# Reviewing a nanobody against an antibiotic biosynthesis monooxygenase

The starting design is a 119-residue nanobody that sits on a mostly helical face of an antibiotic biosynthesis monooxygenase from a Steroidobacteraceae bacterium.

Target sequence: MYRIVWEYDVRPEQITQFEQVYSSEGLWAQFFRNSADYIGTELFRATGETRRYITLDRWRSRAAYEAFRKTFAADYAHLDEWCERLVEHERTLGVTDDGKD

Starting binder: QVQLAETGGGLVQPGGARTLSCAASESLNNFISVGWYRQAPGKPRELVAEIILSWYKLYGDSLKGRFTISRDNAANTVNLQMNNLAPEDTALYYCNAFRVRDGIATDYWGQGTQVTVSS

Predicted structure:
Amino acid sequence: MYRIVWEYDVRPEQITQFEQVYSSEGLWAQFFRNSADYIGTELFRATGETRRYITLDRWRSRAAYEAFRKTFAADYAHLDEWCERLVEHERTLGVTDDGKD
Amino acid sequence: QVQLAETGGGLVQPGGARTLSCAASESLNNFISVGWYRQAPGKPRELVAEIILSWYKLYGDSLKGRFTISRDNAANTVNLQMNNLAPEDTALYYCNAFRVRDGIATDYWGQGTQVTVSS
Repeated sequence: MYRIVWEYDVRPEQITQFEQVYSSEGLWAQFFRNSADYIGTELFRATGETRRYITLDRWRSRAAYEAFRKTFAADYAHLDEWCERLVEHERTLGVTDDGKD
Repeated sequence: QVQLAETGGGLVQPGGARTLSCAASESLNNFISVGWYRQAPGKPRELVAEIILSWYKLYGDSLKGRFTISRDNAANTVNLQMNNLAPEDTALYYCNAFRVRDGIATDYWGQGTQVTVSS
């Protein structure tokens, strides 16, 4: 299991759109479902915060995620560019890889 | 340059329906997203609906179900079907297209079409 954790500071006027786009049934989740090795995404709002969010992306393996990034590189870049309008800052909090499929 | 032309505005009775259309001067496939925004007097411009990468539909809060966005690839238009219109839907409706070219992010806007809902 390969896990990627992201943190976002969301623009106040974009919270509704951000929640739709980053939800477990949103744009990113639907995009990642082009891979059979994508497991899912969970969206969390930080306790006591109105604009700080965390996503947890689950993939069967690191190799599966990297293969997806290579295959869909252009669309991935376009979605990243579009999503910049929703957030003030984003960063990877970390990754975990237990080496199990 | 990129031109967006809105049509379909006008006066509508409460509970009525209307379809707005936006014709683009180049292929809609040249944009990351295309969609509709609106601005009522004294309010900020707000998202109505947007299509991202030709397939993902994003709606403004409380508008889903009444408003439907679609693309007509043959006509090269992005269309907004509005149903059950109410006075609070009175606004100037703008077509928007977004792309990044050579690292530069650009929003293109039409001049807008007025929708007025009156009793």

Numbering runs sequentially along each chain, without an antibody scheme. All structures and binding effects here are computed, and none has been tested experimentally.

The binder's three CDR loops converge on target W82. CDR2 also covers the target's Q17 to F31 stretch, while CDR3 meets its charged E81 and R85. Each candidate mutates the reference, the best binder so far, which is initially the starting design.

## I32V + S33F + Y59F

Binder I32 rests on target H78 and W82, S33 hydrogen-bonds to W82, and Y59 bonds through its backbone to Q20. The binder bearing these mutations is predicted to engage the target far less tightly than the reference. No reliable pose emerges. Phenylalanine cannot supply serine's hydrogen bond and may crowd W82.

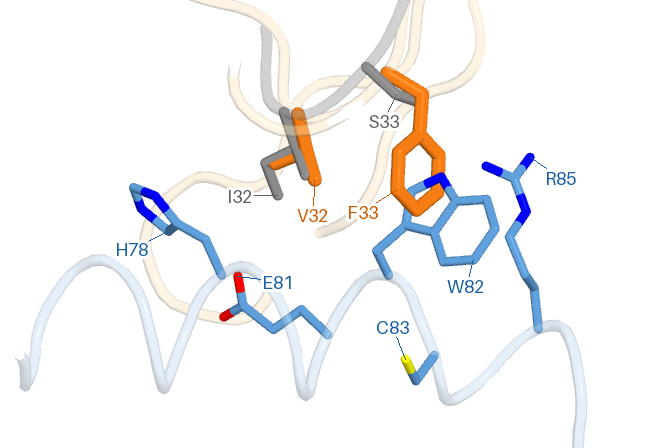
S33F + I32V laid onto the reference pose near target H78 and W82, with old side chains gray, new ones orange and target residues blue. Each close-up shows one of several predicted models, with close polar atoms joined by dashes; a bond that most other predictions lack is treated as absent in the text.

## S33A + V34M + L53R

Binder S33 bonds to target W82, L53 touches D75 and L79, and V34 has no steady contact. These mutations weaken predicted binding. R53 gains a salt bridge to target D75, but A33 only leans on W82 and binder I32 loses that ring. The new charge pair apparently cannot offset the losses.

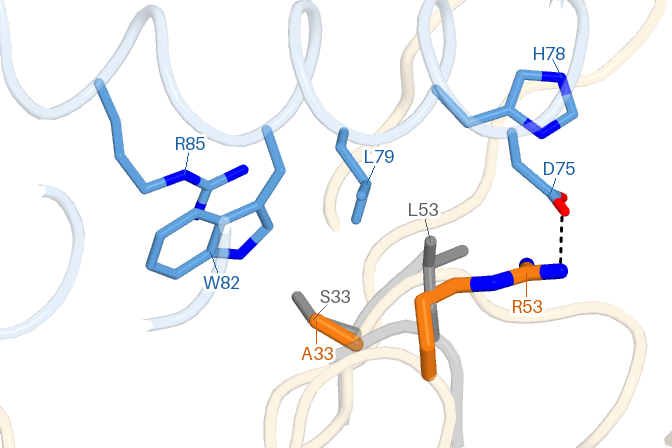
L53R + S33A with target D75, L79 and W82.

## I32Q + E50T + A105R

Binder I32 touches target H78 and W82, E50 touches W82 and pairs with R85, and A105 has no steady partner. Under these mutations, predicted binding is better, and the candidate becomes the reference. R105 forms a salt bridge with target E84, Q32 keeps W82, and T50 only grazes it. Extra positive charge plausibly suits this acidic stretch, even at the cost of the R85 pair.

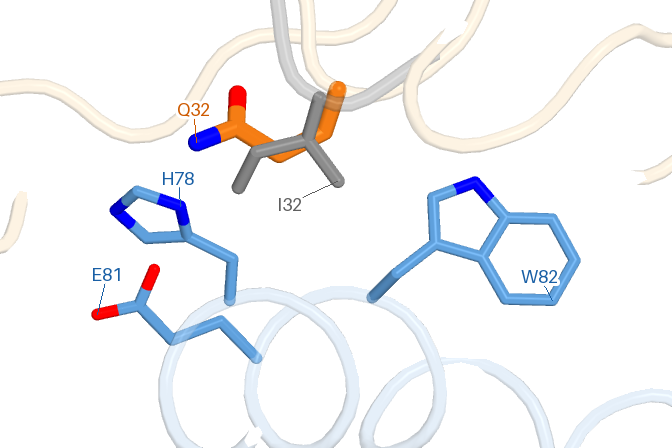
I32Q with target H78, E81 and W82.

## I52R + V100G + D107K

Binder I52 lies against target L27 and W82, V100 touches E81, and D107 pairs with R85. If mutated this way, the binder is expected to bind far less strongly. Its placement is uncertain, but R52 would put charge into a hydrophobic patch, and K107 could repel target R85.

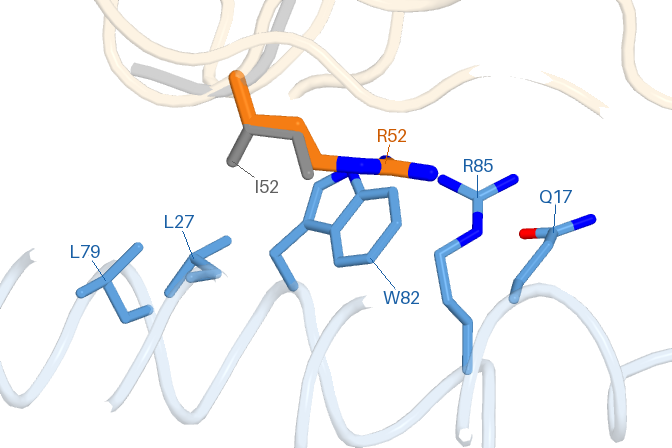
I52R laid onto the reference pose near target L27 and W82.

## Y56W + L58V + D107E

Binder Y56 covers target G26, L27 and Q30, L58 spans Q17, Q20, V21 and W82, and D107 pairs with R85. Against the target, these mutations make for a far worse predicted binder, with no dependable pose. Charge is conserved, so shape is the likelier problem: tryptophan is bulkier than tyrosine, and valine shorter than leucine.

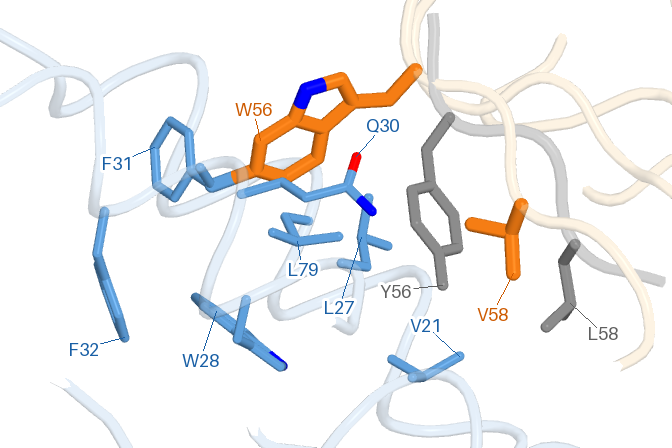
Y56W + L58V with target V21, L27, Q30 and F31.

## L53F + L58N + R105H

Binder L53 now touches target H78 and L79, L58 reaches from Q17 to W82, and R105 pairs with E84. This candidate is modeled as a looser binder than the reference. F53 adds target W82 and N58 hydrogen-bonds to Q17, but N58 gives up V21 and W82, and H105 lacks the salt bridge. The lost hydrophobic cover and charge probably outweigh the gains.

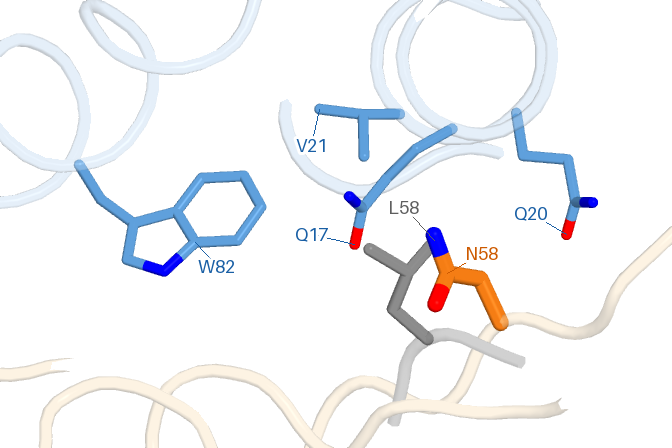
L58N with target Q17, Q20, V21 and W82.

## T50I + Y56H + L58I

Binder T50 grazes target W82, Y56 covers G26, L27 and Q30, and L58 sits by V21 and W82. The binder bearing these mutations is predicted to engage far less tightly, and cannot be placed reliably. Histidine may be too polar for target L27, and isoleucine's earlier branch may fit poorly at 58.

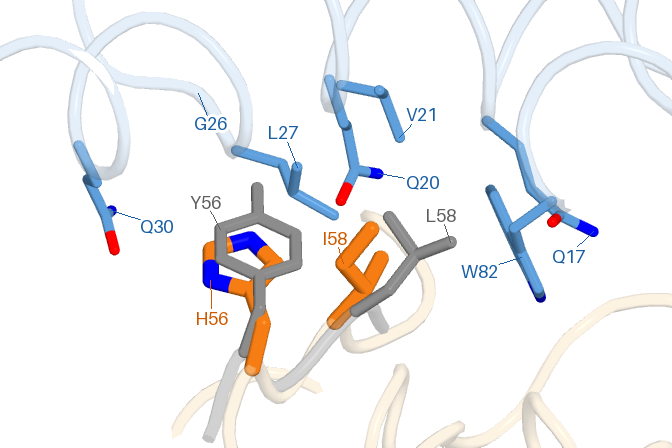
Y56H + L58I with target V21, G26, L27 and W82.

## Y56D + L58F + F98L + D107G

Binder Y56 and L58 cover the target's L27 and V21 patch, F98 lies on W82 and R85, and D107 pairs with R85. These mutations greatly weaken predicted binding and leave the pose unresolved. Aspartate beside target L27 is a plausible liability, as is losing the aromatic ring at 98.

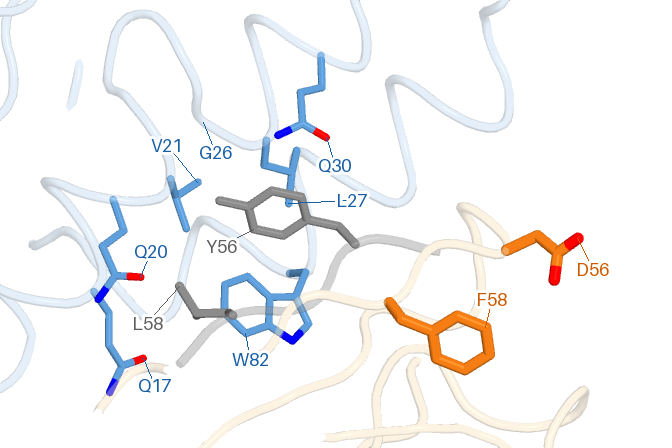
Y56D + L58F laid onto the reference pose near target V21, L27 and W82.

## S33K + W55M + Y59R

Binder S33 bonds to target W82, W55 covers L27, Q30 and F31, and Y59's backbone holds Q20. Under these mutations, predicted binding is far worse, and no pose is trustworthy. Methionine offers less surface than tryptophan, and lysine may be too long for position 33.

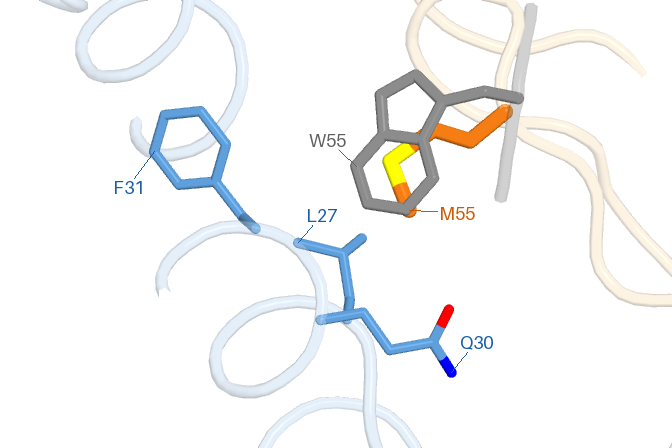
W55M laid onto the reference pose near target L27, Q30 and F31.

## Y56V + L58F + F98Y + V100F

Binder Y56 touches target L27, L58 touches V21 and W82, F98 touches W82 and R85, and V100 touches E81. So mutated, the binder is expected to bind far less strongly. No convincing pose results. Valine may underfill position 56 while the enlarged side chains crowd their sites, so hydrophobicity alone seems insufficient.

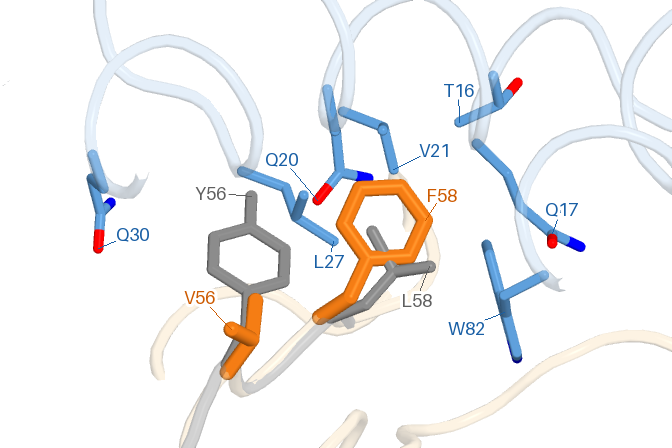
L58F + Y56V laid onto the reference pose near target Q20, V21 and L27.

## S33A + S54D + D107N

Binder S33 bonds to target W82, D107 pairs with R85, and S54 has no steady contact. These mutations make for a worse predicted binder. A33 and N107 only brush their partners, D54 finds none, and binder F98 leaves target R85, although binder Y37 gains a hydrogen bond to it. Losing the serine hydrogen bond is again a suspect.

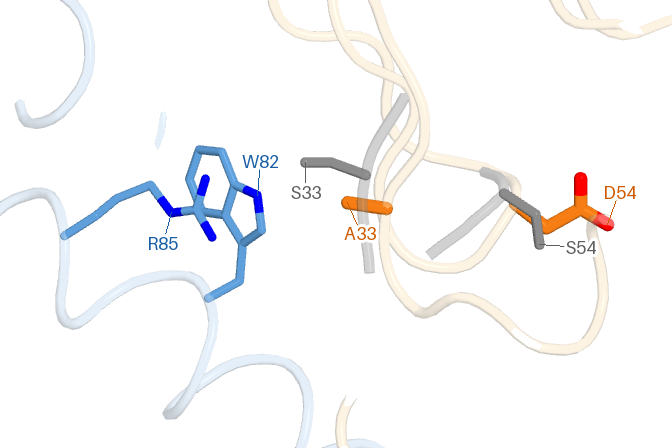
S33A + S54D with target W82 and R85.

## S33W + Y59L + F98N

Binder S33 and F98 both meet target W82, F98 also touches R85, and Y59's backbone bonds to Q20. The candidate is modeled as a far looser binder than the reference. W33 touches target W82 without hydrogen-bonding, L59 hardly reaches Q20, and N98 disengages. Binder I52 also loses target L27, suggesting that the disturbance spreads.

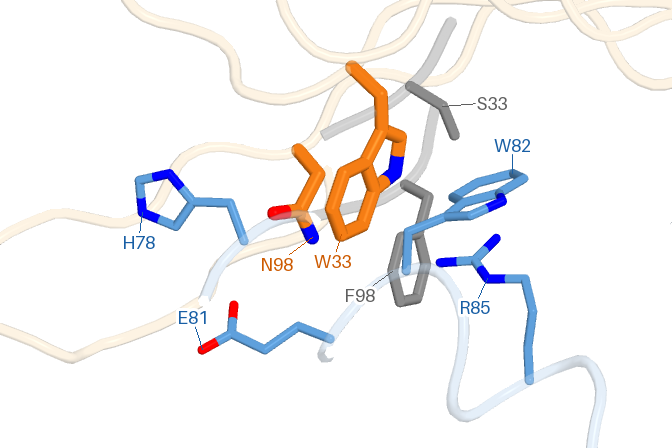
S33W + F98N with target H78, E81, W82 and R85.

## S33A + Y56H + D107Y

Binder S33 bonds to target W82, Y56 covers G26, L27 and Q30, and D107 pairs with R85. The binder bearing these mutations is predicted to engage far less tightly. Its pose is uncertain, but removing serine's hydroxyl and making position 56 more polar could loosen both halves of the interface.

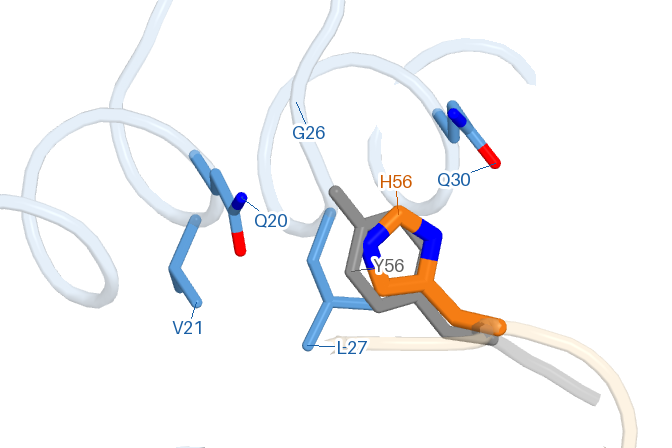
Y56H with target G26, L27 and Q30.

## Q32I + Y56F + R101L

Binder Q32 touches target W82, Y56 covers G26, L27 and Q30, and R101 has no steady partner. These mutations strengthen predicted binding, and the candidate becomes the reference. The restored I32 regains target H78, F56 keeps tyrosine's contacts, and L101 has no steady contact either. Binder R105 now pairs with both target E81 and E84. Position 56 apparently needs the six-membered ring more than the hydroxyl.

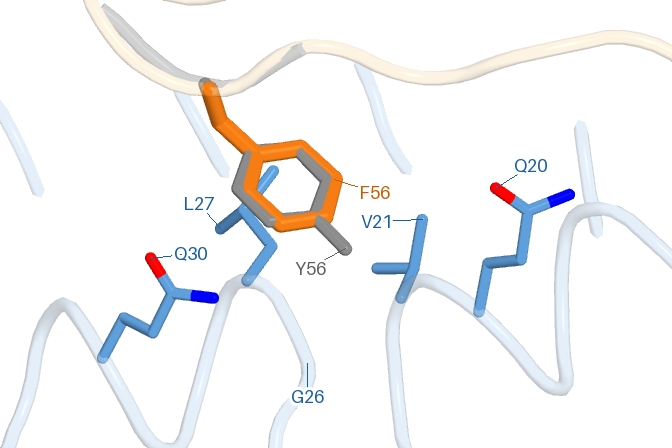
Y56F with target G26, L27 and Q30.

## V100I + R105F + D107W

Binder V100 touches target E81, R105 pairs with E81 and E84, and D107 pairs with R85. Under these mutations, predicted binding is far worse, with no reliable placement. Uncharged rings cannot form those salt bridges and probably suit this charged surface poorly.

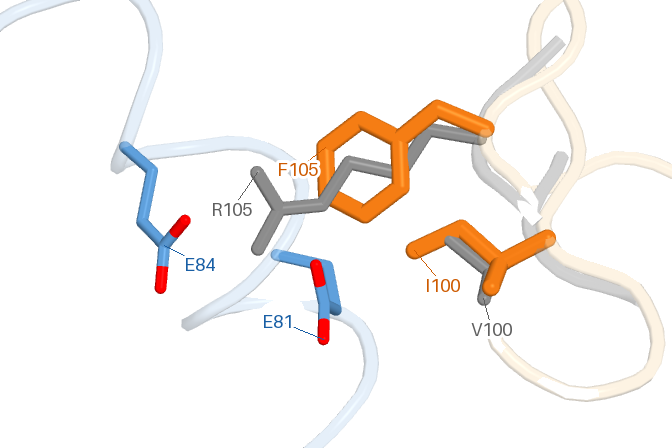
R105F + V100I laid onto the reference pose near target E81 and E84.

## I52Q + L58Y + F98Y + R105G

Binder I52, L58 and F98 all touch target W82, while R105 pairs with E81 and E84. If mutated this way, the binder is expected to bind far less strongly. The pose is unresolved, but added polar groups may spoil the packing around target W82, and glycine removes the charge pairing.

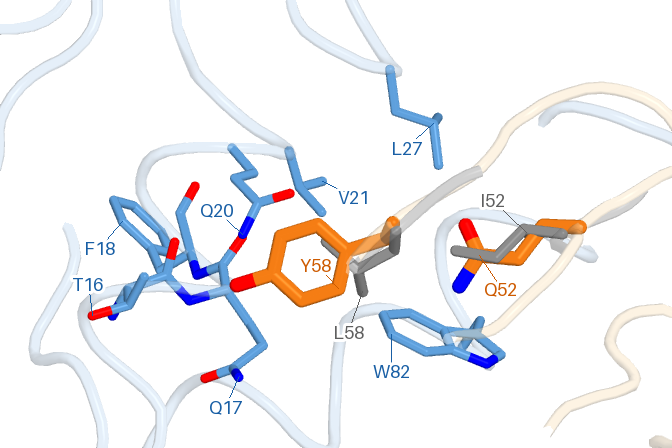
L58Y + I52Q laid onto the reference pose near target V21, L27 and W82.

## N30D + L53M + K57L + D107N

Binder L53 touches target D75 and L79, D107 pairs with R85, and N30 and K57 have no steady contacts. These mutations make for a better predicted binder, which becomes the reference. M53 adds target H78, L57 grazes Q20, and binder F56 gains target V21. Neither D30 nor N107 makes steady contact. Flexible methionine may fit the helix better, though no mutation is isolated, and the R85 salt bridge appears dispensable.

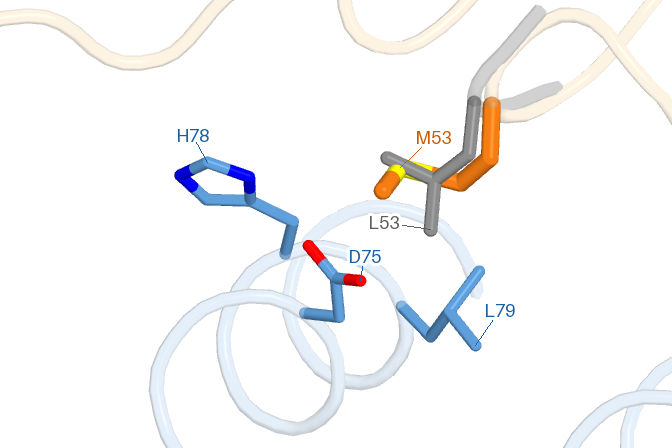
L53M with target D75, H78 and L79.

## What the predictions favor

The best design carries N30D + E50T + L53M + Y56F + K57L + R101L + A105R + D107N. It has a confidently modeled interface and is predicted to bind far better than the start.

Final binder: QVQLAETGGGLVQPGGARTLSCAASESLNDFISVGWYRQAPGKPRELVATIIMSWFLLYGDSLKGRFTISRDNAANTVNLQMNNLAPEDTALYYCNAFRVLDGIRTNYWGQGTQVTVSS

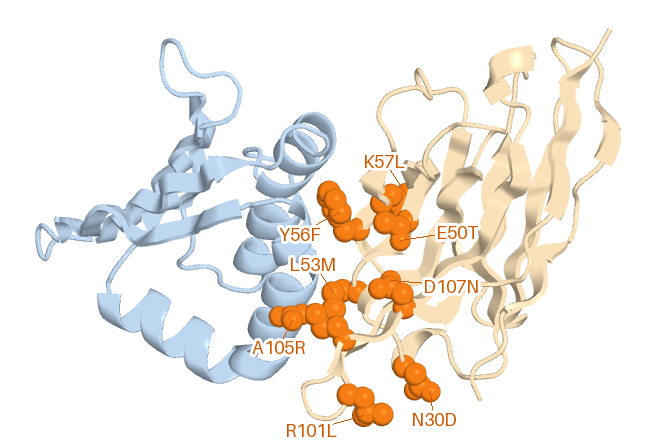
The final complex, with the target pale blue, the binder pale orange and side chains that differ from the start as orange spheres.

Mutations come in groups, so each positional preference is an inference. The predictions favor enclosing target W82 with the binder's small, hydrogen-bonding S33, aliphatic I32, I52 and L58, and aromatic F98. Every candidate that replaces S33, I52, L58 or F98 falls behind.

On the target's L27 side, they favor tryptophan at binder position 55 and phenylalanine or tyrosine at 56, with Y59's backbone bond to target Q20 preserved. Methionine at binder 53 suits target D75, H78 and L79, and arginine at binder 105 complements target E81 and E84.

Salt bridges to target R85 appear optional. The changes to avoid are bulk at binder position 33, polar or charged side chains at 52 and 56, reshaping leucine 58, and removing the positive charge at 105.